Biochemist: The target is a putative secreted protein from the tick Ixodes ricinus: MIAALFLVIQLLGQSESQTILCDGDFPNATEVMVKLPRTYRLQSAFNVSNLDCVYQVFYNITHRNKTYKKYNLVYMYTVKKYKDFQDQPFYVRGVENYTIILAYKPDEYFQPEKKELILYSDKETCMVTKDPNSHFTSNVCSLLVTEASFYDPRKECTQAFIRHCGHAAYNFTSISRCVNRTDYN

The starting design is a 71-residue minibinder: MRRRRFDGGDGSFFDEYAFAALLDFIQDNYDDDDDLASDRIRDELFRYMRRNFPGLSARFLRSLIAFVVDR

Backbone model:
Amino acid sequence: MIAALFLVIQLLGQSESQTILCDGDFPNATEVMVKLPRTYRLQSAFNVSNLDCVYQVFYNITHRNKTYKKYNLVYMYTVKKYKDFQDQPFYVRGVENYTIILAYKPDEYFQPEKKELILYSDKETCMVTKDPNSHFTSNVCSLLVTEASFYDPRKECTQAFIRHCGHAAYNFTSISRCVNRTDYN
Amino acid sequence: MRRRRFDGGDGSFFDEYAFAALLDFIQDNYDDDDDLASDRIRDELFRYMRRNFPGLSARFLRSLIAFVVDR
């Protein structure tokens, strides 16, 4: 009796310590996108050393002849000695709490969808995001920050990245090639 | 600097993890004198990508490789 009760108490205590929910975890995704429309990747859970900088832009307007609001991802990258950039426009089909439902076509009802989770945001300077659909236990899990905070991020943001993504496999060091780029809407 | 937009040819979303892994493999295994567009290197890249991303289709992987190596 006493030994079995002691074991149960130990197991319950261990289970309780594995889940820590902090302020800003699992926020309303619409509010985050509206408050943080242009963000830059600071930390990544997978190695991306050949990405010079990465940013994303949410457009809180619906263009004429389009149904869904645009969320553009832009990658500045290097292949050997050549520098290129690639943008990937996504379109917000909906939001379910902290989950963004993305499509790649702006106005078609029947199309493949992608999910993006917002795991944390302070709604001022940063967000932590994850792609839940990776096939490789992948840590497509990122800390994104505003331009103003990129070179001096808040500790709460980097701690949230560790809490949700683990230790960074890569830290971006500059956004100078990304900050002055204008995306067409 | 070139603006690029990936098209997988089958309506698949861009796979950032596969893209990053491909870029890293190229950086680690080839130098500036290598012709990345050669059939030999394309085949080497395809074998690496098939081994490490067996869940991605052969068509998608070849499109991703072409996107990266074609100048």

Where do they meet?

Structural biologist: The binder's N-terminal strand pairs with the target strand around Phe85 and Asp87. Its first helix lies across target Phe46, Leu51, Tyr75 and Tyr77, and its C-terminal end reaches target Val79 and Asp84. All structures and outcomes here are computed rather than measured, and may be mistaken.

Biochemist: Take Q27N. Binder Gln27, in the first helix, only grazes target Asn50 and Lys80.

Structural biologist: The mutant is superior by the score and becomes the incumbent, the design we build on. Asn27 hydrogen-bonds to target Asn50 and the backbone of Thr78 and Lys80, while binder Asp32 gains a bond to the backbone of target Lys81. The shorter side chain probably positions its amide better.

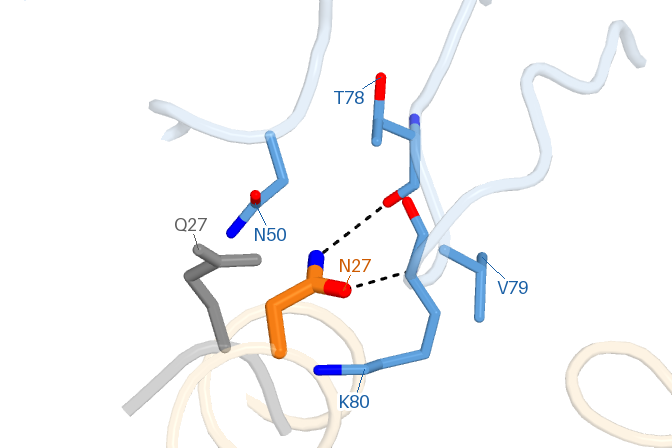
Q27N, with the old side chain gray, the new one orange, and target Asn50, Thr78, Val79 and Lys80 blue. Only one of the repeated predictions is pictured each time, with dashes for its possible hydrogen bonds; some don't hold up in repeat predictions, and the text doesn't count them.

Biochemist: What about N27D, turning that hydrogen-bonding amide into a carboxylate?

Structural biologist: It is inferior, so Asn27 stays. Aspartate hardly reaches target Asn50, and the backbone bonds disappear. Length alone seems insufficient: asparagine can donate hydrogen bonds to backbone carbonyls, whereas aspartate cannot.

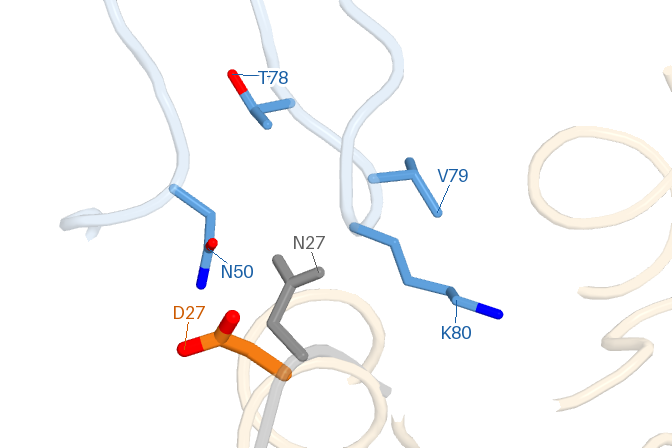
N27D beside target Asn50, Thr78 and Lys80.

Biochemist: D32Q changes a binder loop residue that rests against target Lys81 and bonds to its backbone.

Structural biologist: By the score, that is inferior. Gln32 still touches the lysine but loses the hydrogen bond. Aspartate's shorter reach and negative charge may both suit this lysine-bearing turn.

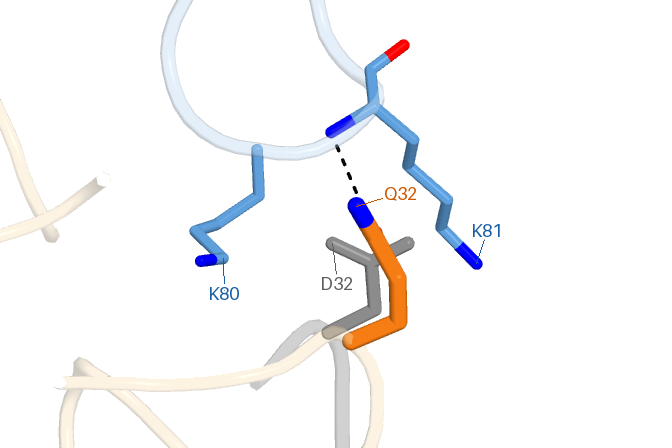
D32Q beside target Lys80 and Lys81.

Biochemist: And A20V? Binder Ala20, in the first helix, just brushes target Phe46, Asn47 and Val48.

Structural biologist: This mutant is far superior, making Q27N+A20V the incumbent. Val20 nestles against target Phe46, Val48 and Leu51, so its extra methyl groups likely fill hydrophobic space that alanine leaves empty. Farther away, binder Arg2 adds contacts with target Asp84, and binder Arg3 bonds to target Tyr55.

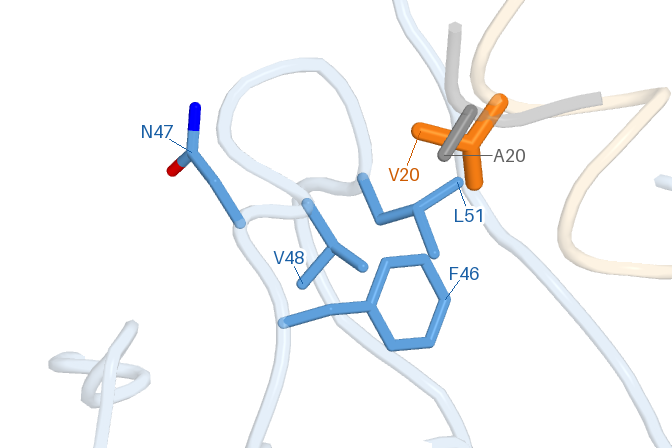
A20V with target Phe46, Asn47, Val48 and Leu51.

Biochemist: Binder Phe13, in a loop, touches target Phe90, Ala103, Tyr104 and Pro112 through Lys114. What does F13P do?

Structural biologist: It comes out about level with the incumbent, which stays. Of those partners, proline keeps only Tyr104. The ring's broad contact apparently contributes less than its extent suggests.

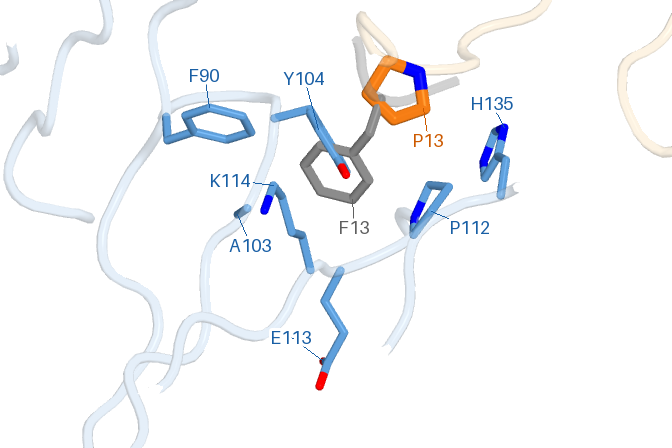
F13P with target residues including Phe90, Tyr104 and Pro112.

Biochemist: Y17Q replaces a tyrosine in the binder's first helix that lies against target Phe46, Phe136 and Thr137.

Structural biologist: The score hardly moves, and Tyr17 is kept. Glutamine still meets target Phe46 and adds a hydrogen bond to the backbone of Ser138, perhaps offsetting the lost aromatic packing.

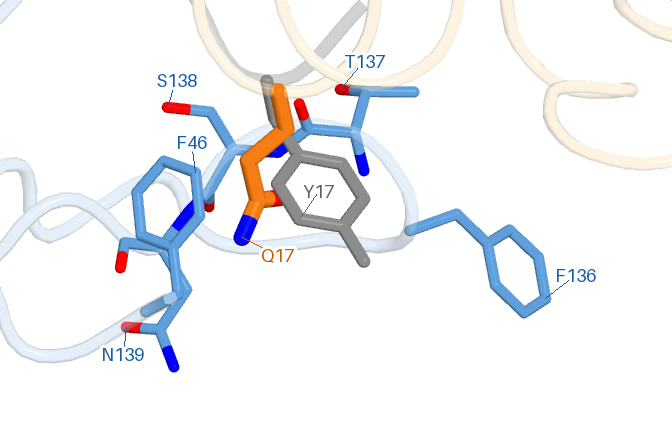
Y17Q near target Phe46, Phe136, Thr137 and Ser138.

Biochemist: How does V68S fare? Binder Val68, in the third helix, sits against target Val79.

Structural biologist: It is far inferior by the score. Serine only skims target Tyr77, Val79 and Asp84, and binder Met1 and Arg2 lose contacts too. A small polar group probably cannot replace the valine-to-valine packing, which may also steady the binder's N-terminus.

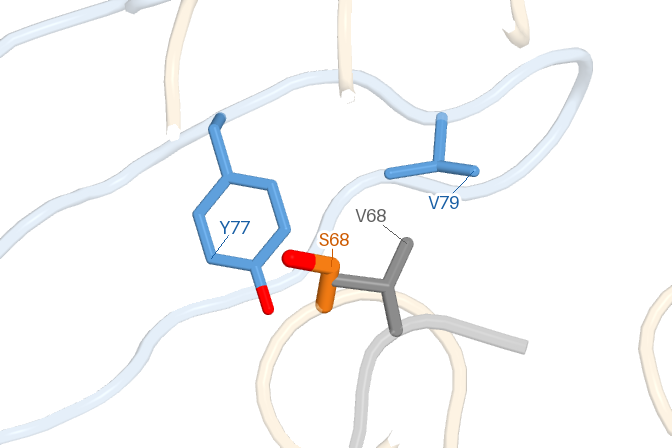
V68S beside target Tyr77 and Val79.

Biochemist: G55D alters a binder loop glycine with no lasting target contact.

Structural biologist: That is roughly a tie, so the incumbent stands. Aspartate finds no stable partner either, which may explain the tolerance. Binder Asp15 and Leu56 lose touch with target Phe136 at no evident cost.

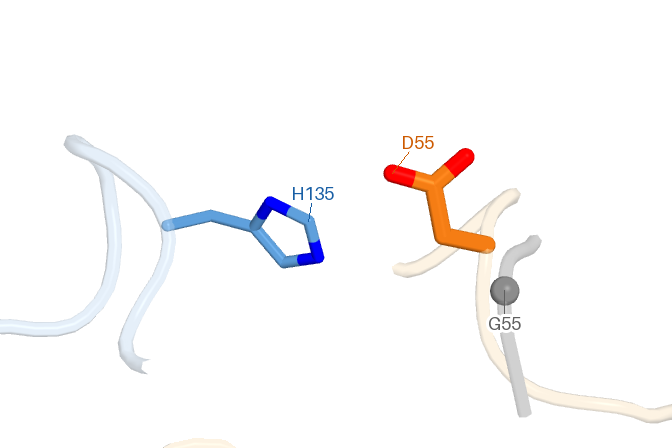
G55D near target His135.

Biochemist: What of R4Y? Binder Arg4 pairs its backbone with those of target Phe85 and Asp87.

Structural biologist: The mutant is inferior. Tyr4 loses the pairing and only grazes Asp87, while binder Met1 comes away from target Met76 and Phe85. Tyrosine has the same backbone groups, so the effect is presumably indirect, through how the strand sits beside this acidic stretch of the target.

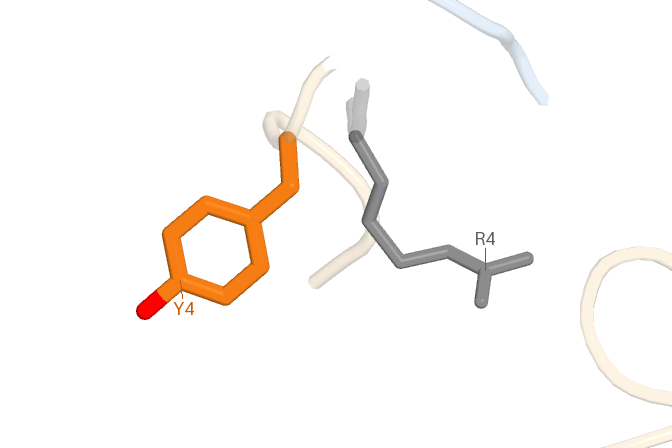
R4Y, with the old binder overlaid on the new pose and no target residue near enough to draw.

Biochemist: And R2Y? In the same strand, binder Arg2 forms a salt bridge with target Asp84 and backbone hydrogen bonds with Asp84 and Phe85.

Structural biologist: It is inferior by a wide margin. Tyr2 holds no consistent contact, and binder Arg3 loses its bonds to target Tyr55 and Thr182. Removing the charge pair likely unseats this end of the strand.

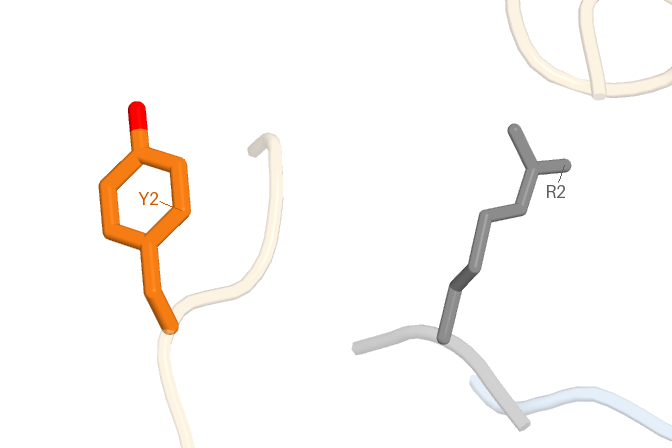
R2Y, with the old binder superposed on the new pose and no target residue within drawing range.

Biochemist: F13I puts a branched aliphatic side chain in place of the binder ring that spans target Phe90, Tyr104 and their neighbours.

Structural biologist: By the score it is about equal, and it is not adopted. Isoleucine touches just target Tyr104 and Pro112. As with proline, a smaller footprint seems sufficient.

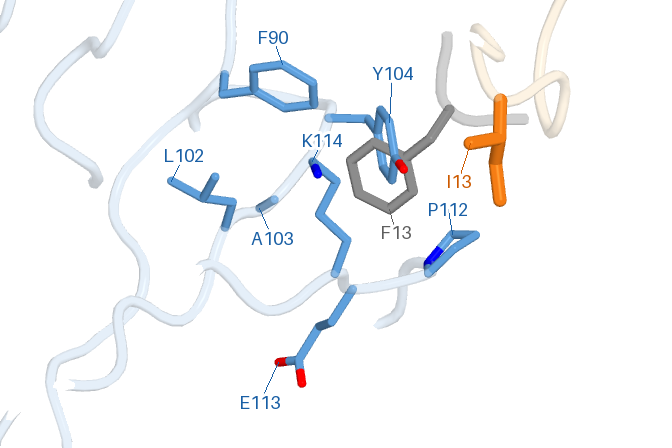
F13I near target Phe90, Tyr104, Pro112 and Lys114.

Biochemist: D32W puts a large ring where binder Asp32 bonds to the backbone of target Lys81. How does it compare?

Structural biologist: It is inferior to the incumbent. Like glutamine, tryptophan leans on the lysine without making the hydrogen bond. Added surface apparently cannot replace what the small carboxylate offers.

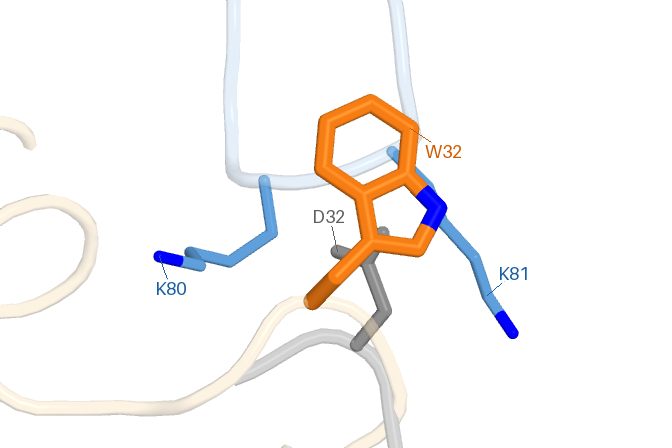
D32W beside target Lys80 and Lys81.

Biochemist: Consider E16I. Binder Glu16, in the first helix, salt-bridges target Arg41, hydrogen-bonds to Tyr75 and lies against Phe46.

Structural biologist: That mutant is far inferior. Isoleucine contacts target Leu51 and Tyr75 but can make neither polar interaction, and binder Arg2 loses its strand pairing. Despite the hydrophobic neighbours, this spot appears to need a partner for the target's arginine and tyrosine hydroxyl.

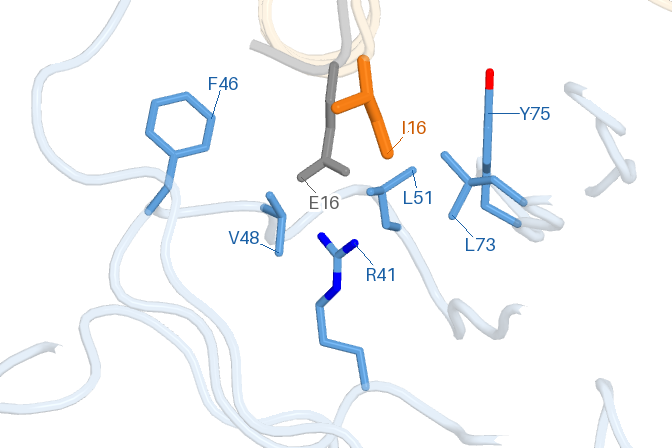
E16I among target Arg41, Phe46, Leu51 and Tyr75.

Biochemist: What about F13M, offering a flexible chain to the target patch around Tyr104 that binder Phe13 covers?

Structural biologist: There is little change, and phenylalanine remains. Methionine reaches target Tyr104 and Lys114. With proline, isoleucine and methionine all tolerated, the aromatic ring looks dispensable.

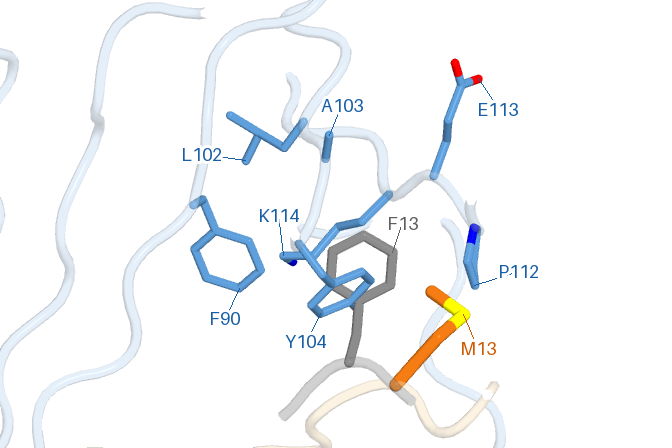
F13M near target Phe90, Tyr104, Pro112 and Lys114.

Biochemist: R71M changes the binder's C-terminal arginine, which rests on target Tyr82 and salt-bridges Asp84.

Structural biologist: The score puts it far below the incumbent. Methionine touches target Val79 and Tyr82, but the salt bridge is gone, and binder Arg2 loses its own bridge to Asp84. The two arginines may together hold the binder's ends around that carboxylate.

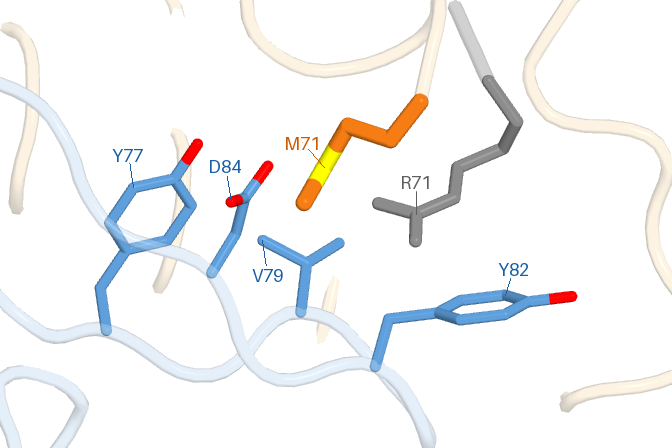
R71M with target Tyr77, Val79, Tyr82 and Asp84.

Biochemist: And M1R? Binder Met1, just before the strand, lies against target Met76 and Phe85.

Structural biologist: It is inferior by the score. Arg1 settles on no target residue, and binder Arg2 loses its salt bridge to target Asp84. A charged group probably suits this nonpolar patch less well than methionine does.

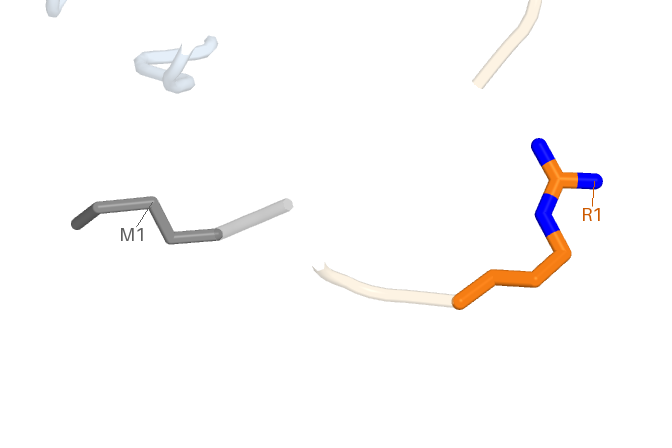
M1R, with the old binder overlaid on the new pose and no target residue close enough to show.

Biochemist: G11F adds a ring at a binder loop glycine that lightly brushes target Tyr104 and Pro112.

Structural biologist: The result is essentially even, so glycine stays. Phe11 makes no persistent contact, although binder Asp10 gains a salt bridge with target Lys105. The added bulk seems to find nothing to fill.

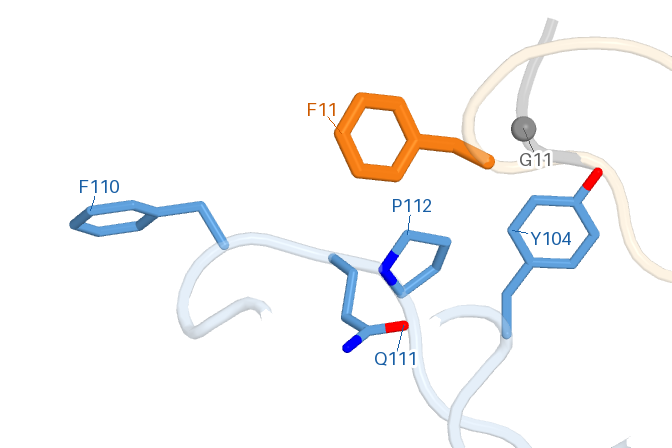
G11F near target Tyr104, Phe110, Gln111 and Pro112.

Biochemist: How about R71F, placing an aromatic ring where binder Arg71 meets target Tyr82 and Asp84?

Structural biologist: It is far inferior by the score. Phenylalanine keeps the Tyr82 contact without the salt bridge, and binder Arg2 loses its backbone bonds to target Asp84 and Phe85. Both methionine and phenylalanine preserve packing here, which points to the missing charge as the cause.

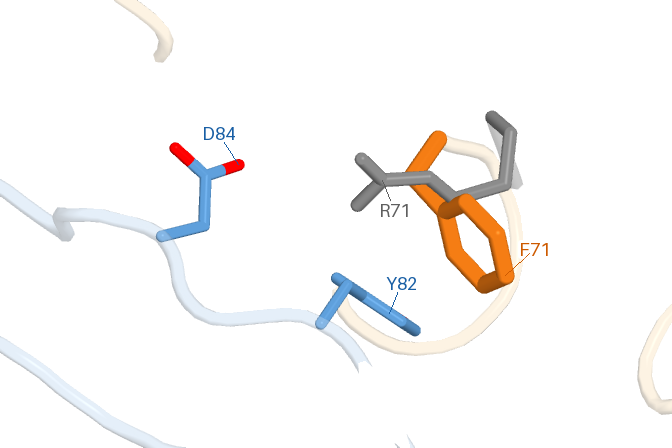
R71F beside target Tyr82 and Asp84.

Biochemist: Which design is best overall?

Structural biologist: Q27N+A20V, which is far superior to the start by the score and has a confidently predicted interface: MRRRRFDGGDGSFFDEYAFVALLDFINDNYDDDDDLASDRIRDELFRYMRRNFPGLSARFLRSLIAFVVDR

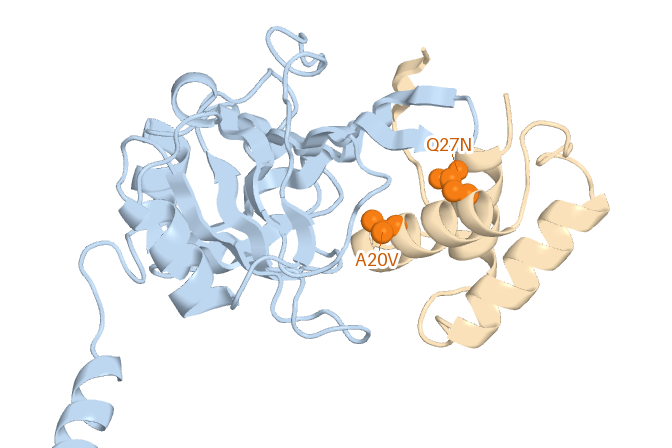
The final complex, with the target pale blue, the binder pale orange, and binder Val20 and Asn27 side chains as orange spheres.

Biochemist: So what does this target want from a binder?

Structural biologist: Along the binder's first helix, the predictions favor glutamate at 16 for target Arg41 and Tyr75, valine at 20 for the hydrophobic patch of Phe46, Val48 and Leu51, and asparagine at 27 for Asn50 and the backbone of Thr78 and Lys80. In the following loop, they favor aspartate at 32 for target Lys81.

They also favor keeping both ends of the binder against the target's strands: Arg2 and Arg71 at target Asp84, Arg4 in the paired strand, nonpolar Met1 on target Met76 and Phe85, and Val68 on target Val79. Binder positions 11, 13, 17 and 55 tolerate the mutations tried, without gain. For predicted binding, avoid trading salt bridges or hydrogen bonds for hydrophobic bulk, putting tyrosine at 2 or 4, placing a carboxylate at 27, or making positions 1 and 68 polar.